Mutations in a minibinder against SecD

The target is the preprotein translocase subunit SecD from Pseudomonadota.

Target sequence: MKASDILPDDVNSTYFAGLNVRKGTVAAFLHNARTWSESTSEEERAKAERDIIESLPALRALGLFDVLAIKDARLCALVNAH

Starting binder sequence: SLEERREKLLKKIEELQKKLYKELPNESEIDFGAEFAKAAKFFSKEELQKMYSQGLFIPLEYIKKFPKKDREELDKLTKEYEKIDKELN

The two are predicted to dock like this:
């Protein structure tokens, strides 16, 4: 078996794993944004807010906001203040 | 009060957004075009369509397609909202 027959998947494994981590981080942000915007529970909103704020350095490093606009004005203000 | 001003600004933003989003295509008709490659490192096409239909987020390329006057008004209202919100928090 040649290394080239196997390497396309092996060469991409770190990239593929990195992509999965990025999608998990973004999925958590989307979930927290919906909770923060829509929940009637003050406790749930406060936790979602903390989780959103803690995630911002990672999301900015990933470049998420280079392709996505936050439409909700309240969420946009939260993100821009942190 | 600043709280009343903040709420009035939010309502104006929401009214303008309702106007602008009526002109956007349905999620099944969206052309993500050349910008799909930028978003594809985060989302599949199906995920982008779902995000669009949920109304919290929109690909930047659709914001850029709004009429210039409306984009400038939305930006102005949003910045004023953020200024007041920061003062209240």
């Amino acid at each position: 078996m040649k290394a080239s027959d196997i390497l396309p998947d092996d060469v991409n494994s770190t990239y593929f794993a990195g992509l999965n981590v990025r999608k998990g981080t973004v999925a958590a942000f989307l979930h927290n944004a919906r909770t923060w915007s829509e929940s009637t529970s003050e406790e749930e909103r406060a936790k979602a807010e903390r989780d959103i704020i803690e995630s911002l350095p990672a999301l900015r490093a990933l470049g998420l906001f280079d392709v996505l606009a936050i439409k909700d004005a309240r969420l946009c203000a939260l993100v821009n203040a942190h | 009060s600043l709280e009343e001003r903040r709420e009035k600004l939010l309502k104006k933003i929401e009214e303008l957004q309702k106007k602008l989003y009526k002109e956007l295509p349905n999620e099944s008709e969206i052309d993500f075009g050349a910008e799909f490659a930028k978003a594809a490192k985060f989302f599949s096409k199906e995920e982008l369509q779902k995000m669009y239909s949920q109304g919290l987020f929109i690909p930047l390329e659709y914001i850029k397609k709004f009429p210039k006057k409306d984009r400038e008004e939305l930006d102005k209202l949003t910045k004023e909202y953020e200024k007041i919100d920061k003062e209240l928090n």

All structures and changes in binding described here come from prediction, not from measurement.

(1) Q17S with P59L is computed to be highly unfavorable relative to the starting design, which serves as the reference. Binder Q17, in helix 1, hydrogen bonds to the backbone of target K71, while strand residue P59 only grazes target V67. The mutant cannot be placed reliably on the target. Serine may be too short for the hydrogen bond, and leucine may loosen a backbone that proline restrains, but the two effects cannot be separated.

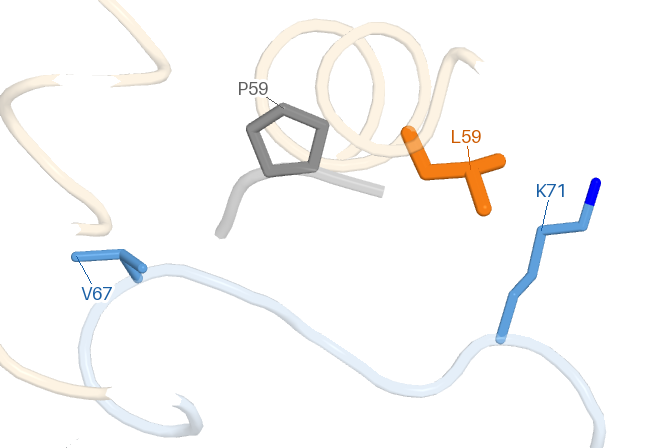
P59L near target V67 and K71, with the mutant laid onto the reference pose (old side chain gray, new side chain orange, target residues blue). Only one of the repeated predictions is pictured each time, with dashes for its possible hydrogen bonds; only those that persist from model to model count as bonds in the text.

(2) With A39Y and L56F, predicted affinity is much lower. In helix 2, Y39 rests against target V67, which alanine hardly reached. In the loop before the binder's strand, F56 keeps leucine's contact with target R34 and its backbone hydrogen bond to target K71, and also reaches target A33 and L75. These added contacts do not explain the loss.

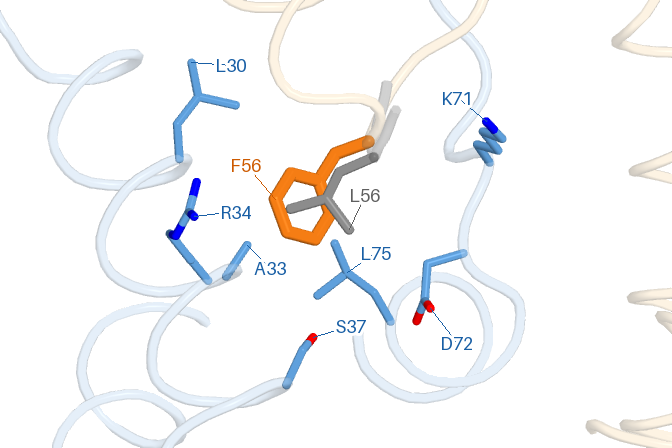
L56F among target residues including A33, R34, K71 and L75.

(3) Q54E and L60P together are predicted to diminish binding sharply. Binder Q54, in helix 3, lies at the fringe of target R34. Binder L60, in helix 4, covers target D66 through A69 and forms a backbone hydrogen bond with V67. No dependable pose emerges for the mutant. Proline lacks an amide hydrogen and could disrupt that backbone pairing, although its effect is not isolated.

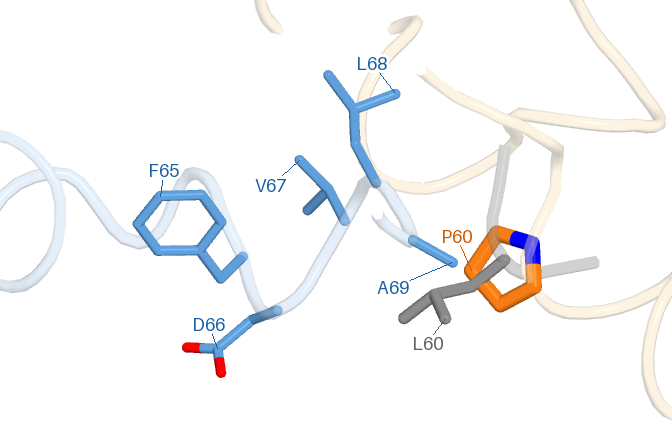
L60P beside target F65, D66, V67, L68 and A69.

(4) Predicted binding is stronger with L60I and E82L. I60 retains the contacts with target D66 through A69 and the backbone bond to V67. In helix 5, L82 still touches target A77 and reaches target A81, but gives up glutamate's hydrogen bond to target N80. Binder K38 also gains contact with target D66. This pair alone does not show which mutation helps. Both are carried into the new reference.

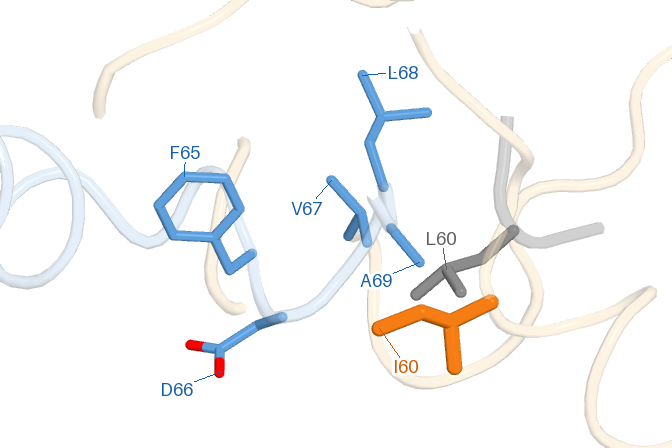
L60I and the target segment from F65 to A69.

(5) The predicted effect of L48I with F57W is strongly negative. In helix 3, L48 lies against target V67, whereas I48 only brushes target L68. On the strand, W57 meets the same hydrophobic residues as phenylalanine: target F29, L30, L64, L68 and I70. Binder K38 and I60 both lose target D66. The larger ring may fit this patch poorly, or the lost packing at position 48 may be responsible.

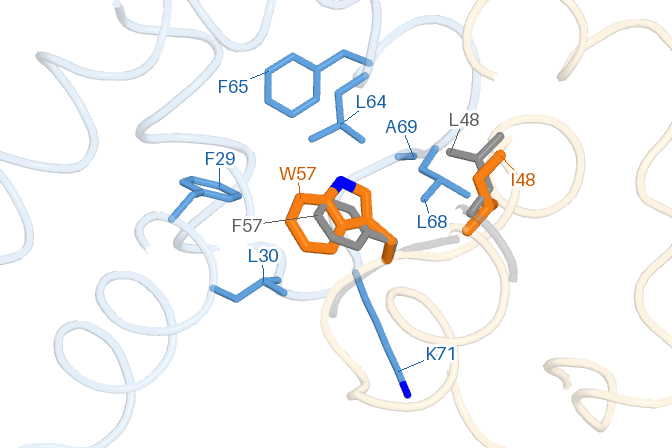
F57W and L48I, with target residues including F29, L30, L64 and L68.

(6) F36Y is computed to be unfavorable. Either ring at this helix 2 position makes only glancing contact with target V67. Elsewhere, binder I60 loses target D66 and L68, while binder M51 gains target L64 and binder I63 gains target A69. The added hydroxyl may act indirectly, by disturbing the binder's own packing.

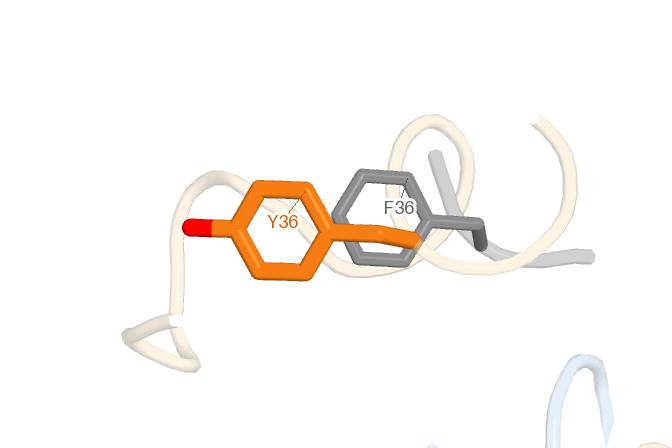
F36Y, with the reference binder laid onto the mutant's pose and no target residue near enough to draw.

(7) For Q54R, predicted affinity is far lower. The neutral glutamine just touches target L30 and R34, whereas arginine puts a positive charge close to R34, making repulsion a likely cause. Binder K38 and I60 also lose target D66, and I60 loses target L68.

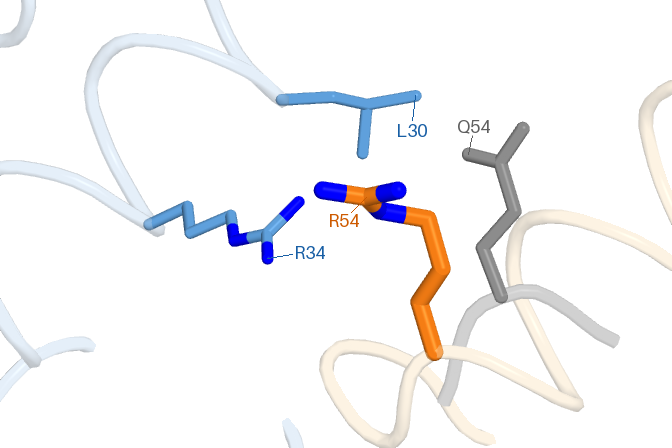
Q54R next to target L30 and R34.

(8) F32D with T78L gives weaker predicted binding. Loop residue F32 sits against target L68, but aspartate holds no lasting contact. In helix 5, L78 meets target A73 and C76, where threonine met target A77. The pose moves, and binder A39 and F43 lose target V67 and L62, respectively. Replacing an aromatic ring with a charge beside a hydrophobic surface is a plausible cost, though neither mutation is tested alone.

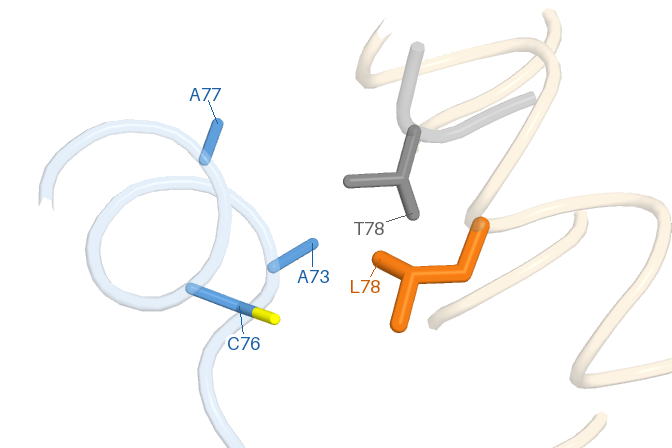
T78L with target A73, C76 and A77.

(9) M51I and T78F are predicted to boost binding. In helix 3, I51 keeps methionine's contacts with target V26 and L68 and adds target L64. F78 trades threonine's contact with target A77 for A73 and C76. Binder Q54 and F57 gain target L30 and A69, respectively, and the backbone of binder G55 hydrogen bonds to target K71. Fuller hydrophobic packing at either site could account for the gain, and this double mutant becomes the reference.

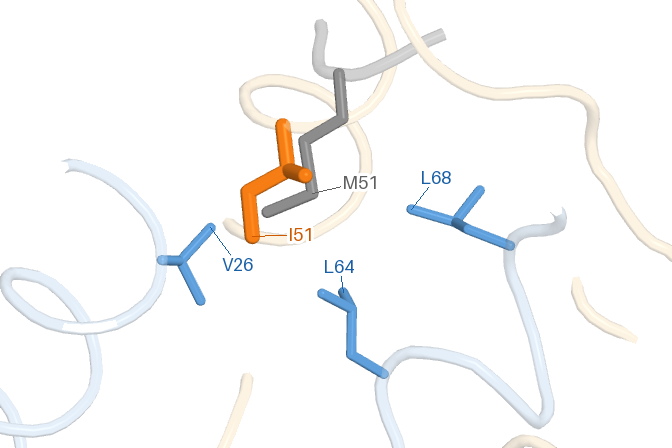
M51I with target V26, L64 and L68.

(10) E29K has a large negative predicted effect. Neither side chain at this loop position stays in contact with the target, so direct contacts offer no explanation. The charge reversal nevertheless comes with an altered pose, in which binder F32 loses target V67, binder I60 loses target A69, and the hydrogen bond from binder G55 to target K71 disappears.

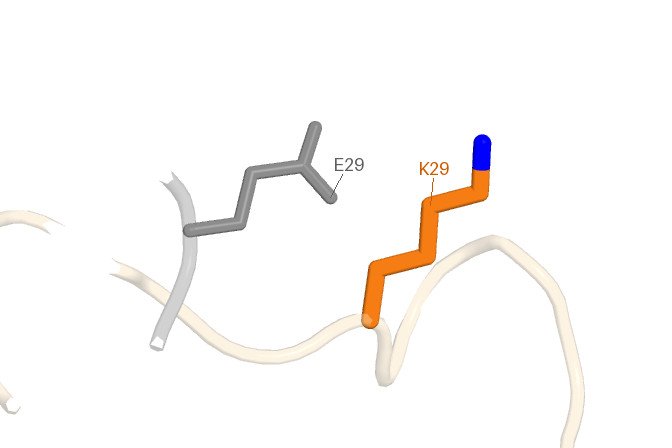
E29K, with the reference binder laid onto the mutant's pose and no target residue within drawing range.

(11) Predicted binding is much weaker for I51M with F57I. Binder F57 spans target F29, L30, L64, L68, A69 and I70, of which isoleucine retains only L68. The restored methionine touches target L30 and L68 but not V26 or L64. Isoleucine is probably too small to replace the ring at position 57, although the reversion at 51 may contribute.

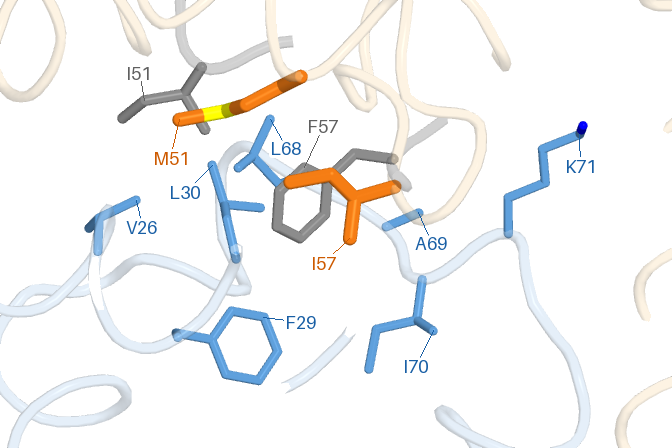
F57I and I51M, with target residues including V26, F29, L30, L68 and I70.

(12) F57Q alone is computed to be very unfavorable. Glutamine touches only target I70, leaving the rest of the hydrophobic patch without its aromatic partner. Binder F32, F43 and I51 also lose target V67, L62 and V26, respectively, despite some new contacts nearby. Together with the tryptophan and isoleucine mutants, this suggests that the site suits both the shape and the nonpolar character of phenylalanine.

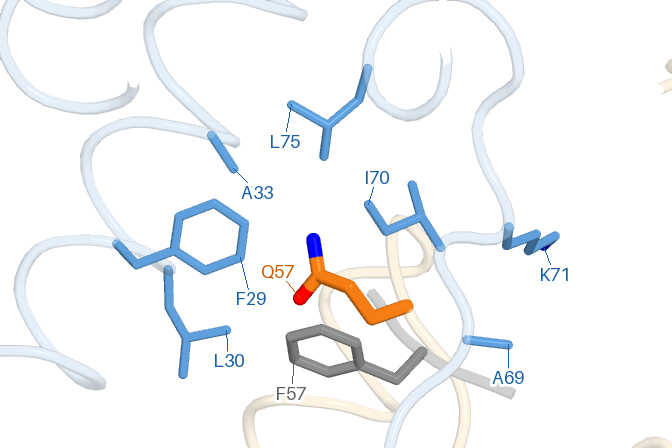
F57Q among target residues including F29, L30, A69 and I70.

(13) With E14L, predicted affinity is lower. In helix 1, E14 skims target R74, while leucine makes no persistent contact. The binder settles differently, with its L10 losing target R74 and its F32 and F43 losing target V67 and L62. The glutamate may supply a useful attraction to the arginine even without close contact.

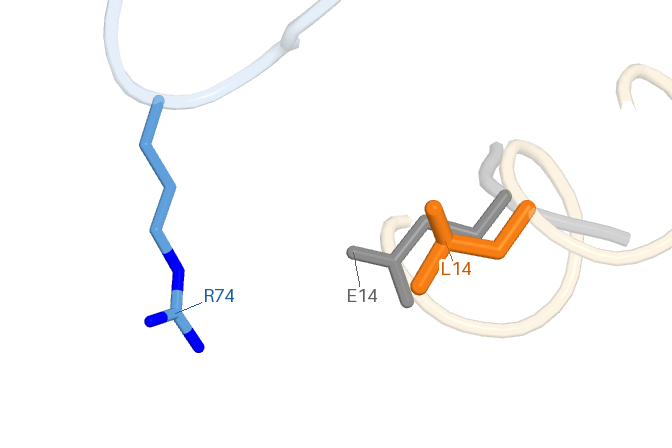
E14L near target R74.

(14) The predicted effect of L82E, a return to the starting residue, is positive. Both side chains lie against target A77 and N80, but glutamate also hydrogen bonds to N80, which probably explains the preference. Binder I13 gains contact with target A73 as well. This result suggests that the gain in mutant 4 came from L60I, in spite of E82L. The mutant is adopted as the reference.

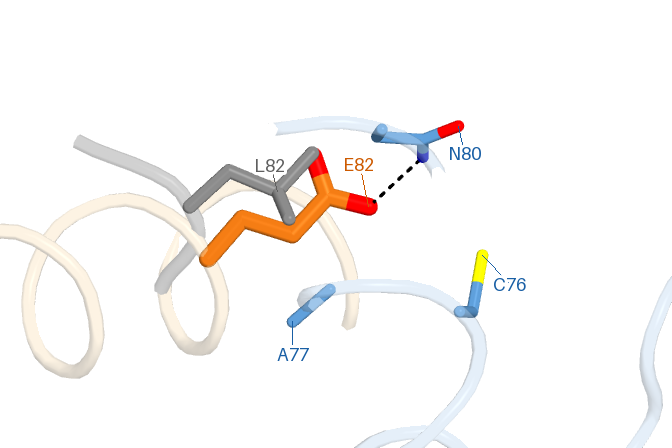
L82E beside target C76, A77 and N80.

(15) I30W is predicted to diminish binding greatly. The loop isoleucine has no stable contact with the target, and tryptophan only grazes target K71. Binder E27 gains a salt bridge to that lysine, but binder F43, I51 and Q54 lose target L62, L64 and L30, respectively. The bulky ring may rearrange the loop at the expense of packing elsewhere.

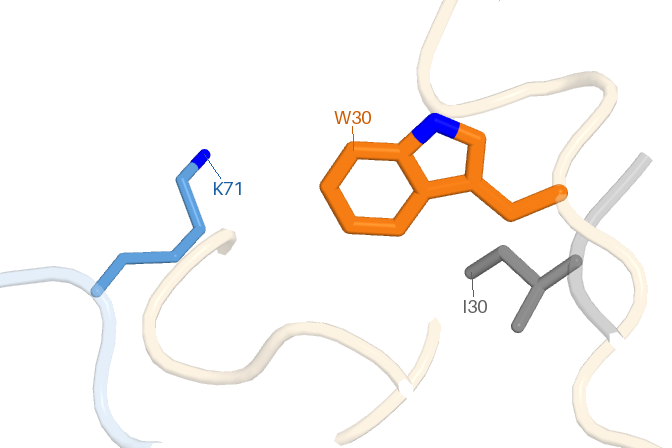
I30W near target K71, with the reference binder laid onto the mutant's pose.

(16) I60V is computed to be essentially neutral. Valine preserves the backbone hydrogen bond to target V67 and the packing against V67, L68 and A69, giving up only D66. That contact appears dispensable, and either beta-branched side chain seems to fit. The reference keeps I60.

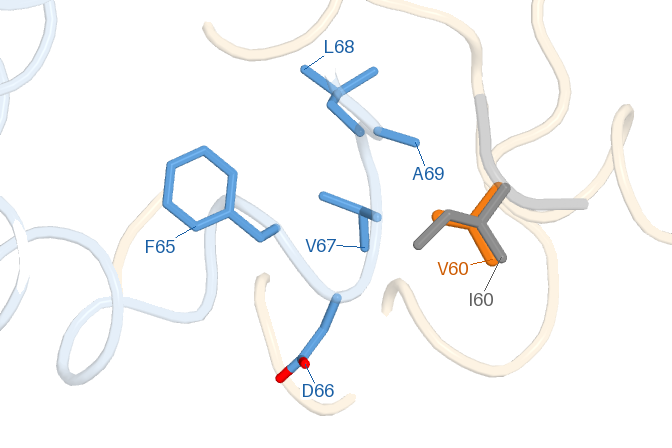
I60V alongside target F65 through A69.

(17) F36Y with L56E makes predicted binding far weaker. Y36 loses phenylalanine's marginal contact with target V67. E56 keeps the backbone bond to target K71 and exchanges leucine's packing on target L30 for a salt bridge to target R34, but also approaches the like charge of target E38. The pose changes: binder E7 and E14 form salt bridges to target R74, while binder Q17 loses its hydrogen bond to target K71. The new ion pairs apparently fail to offset the losses.

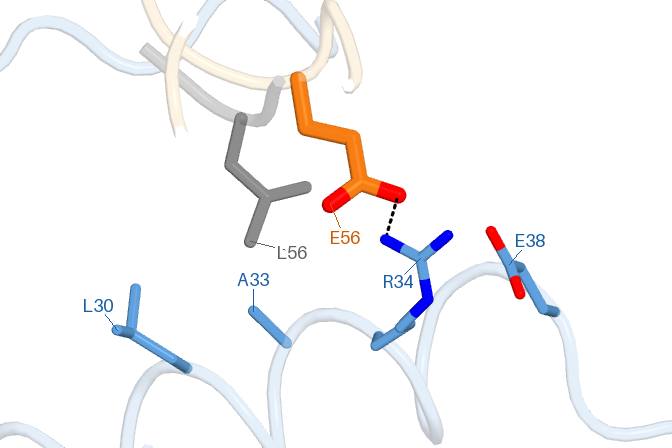
L56E with target L30, A33, R34 and E38.

(18) For I30W with L56E, predicted affinity is much lower. W30 now reaches target L68, and E56 forms the salt bridge to target R34 while retaining contact with target L30 and the backbone bond to K71. These contacts do not account for the outcome. Because I30W alone carries a large predicted penalty, the effect of L56E itself remains uncertain.

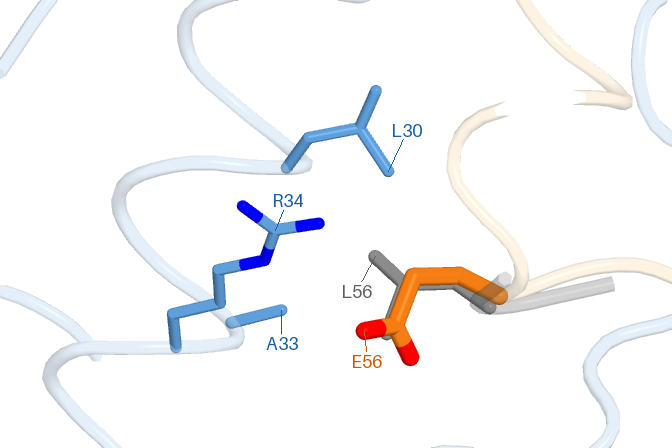
L56E with target L30, A33 and R34.

(19) Combining I30W and F36Y has a strongly negative predicted effect. Neither new ring holds a contact with the target. Binder F43, I51 and L56 lose target L62, L64 and L30, respectively, although I51 picks up L30. Each mutation is also computed to be unfavorable alone, consistent with indirect disturbance of the hydrophobic interface.

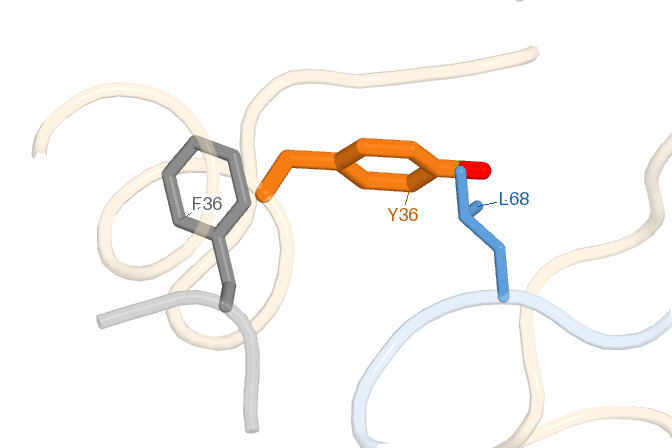
F36Y and target L68, with the reference binder laid onto the mutant's pose.

The best design overall is mutant 14, which differs from the start by M51I, L60I and T78F. Its interface is modelled with confidence, and its predicted binding is far stronger than that of the starting design.

Final binder sequence: SLEERREKLLKKIEELQKKLYKELPNESEIDFGAEFAKAAKFFSKEELQKIYSQGLFIPIEYIKKFPKKDREELDKLFKEYEKIDKELN

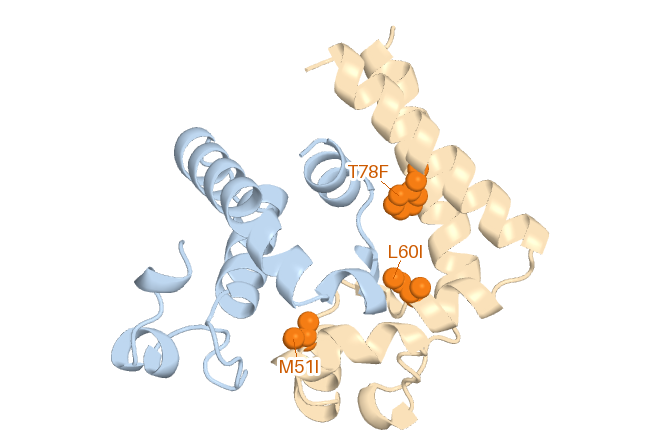
The final complex, with the target pale blue, the binder pale orange and the side chains that differ from the start shown as orange spheres.

The predictions favor a binder that pairs its backbone with the target's strand region and covers the adjoining hydrophobic surface. Binder L56, I58 and I60 make backbone hydrogen bonds to target K71, A69 and V67, respectively. Phenylalanine is preferred at binder position 57, where it covers target F29, L30, F65 and L68 through I70. Position 60 accepts isoleucine or valine. Binder A39, F42, F43, L48 and I51 extend the nonpolar packing over target V26, L62, L64, V67 and L68.

Along the target's last helix, the favored design places binder L10, I13, F78 and Y81 against the surface formed by target A73, R74, C76 and A77, although F78 and I51 earn their predicted gain only as a pair. Polar side chains are favored at the margins: glutamate at 82 to hydrogen bond with target N80, and glutamate at 14 near target R74. Glutamine at 17, never changed alone, reaches the backbone of target K71.

The predictions argue against a smaller or polar residue at binder position 57 and a positive charge at 54 beside target R34. Tryptophan at 57, proline at 60 and replacements for L56 also look risky, though they appear only in double mutants. E29K, I30W and F36Y are all disfavored despite making little or no direct contact, so residues beside the interface also deserve care. Added contacts or salt bridges do not by themselves ensure higher predicted affinity, particularly when existing hydrophobic packing is lost.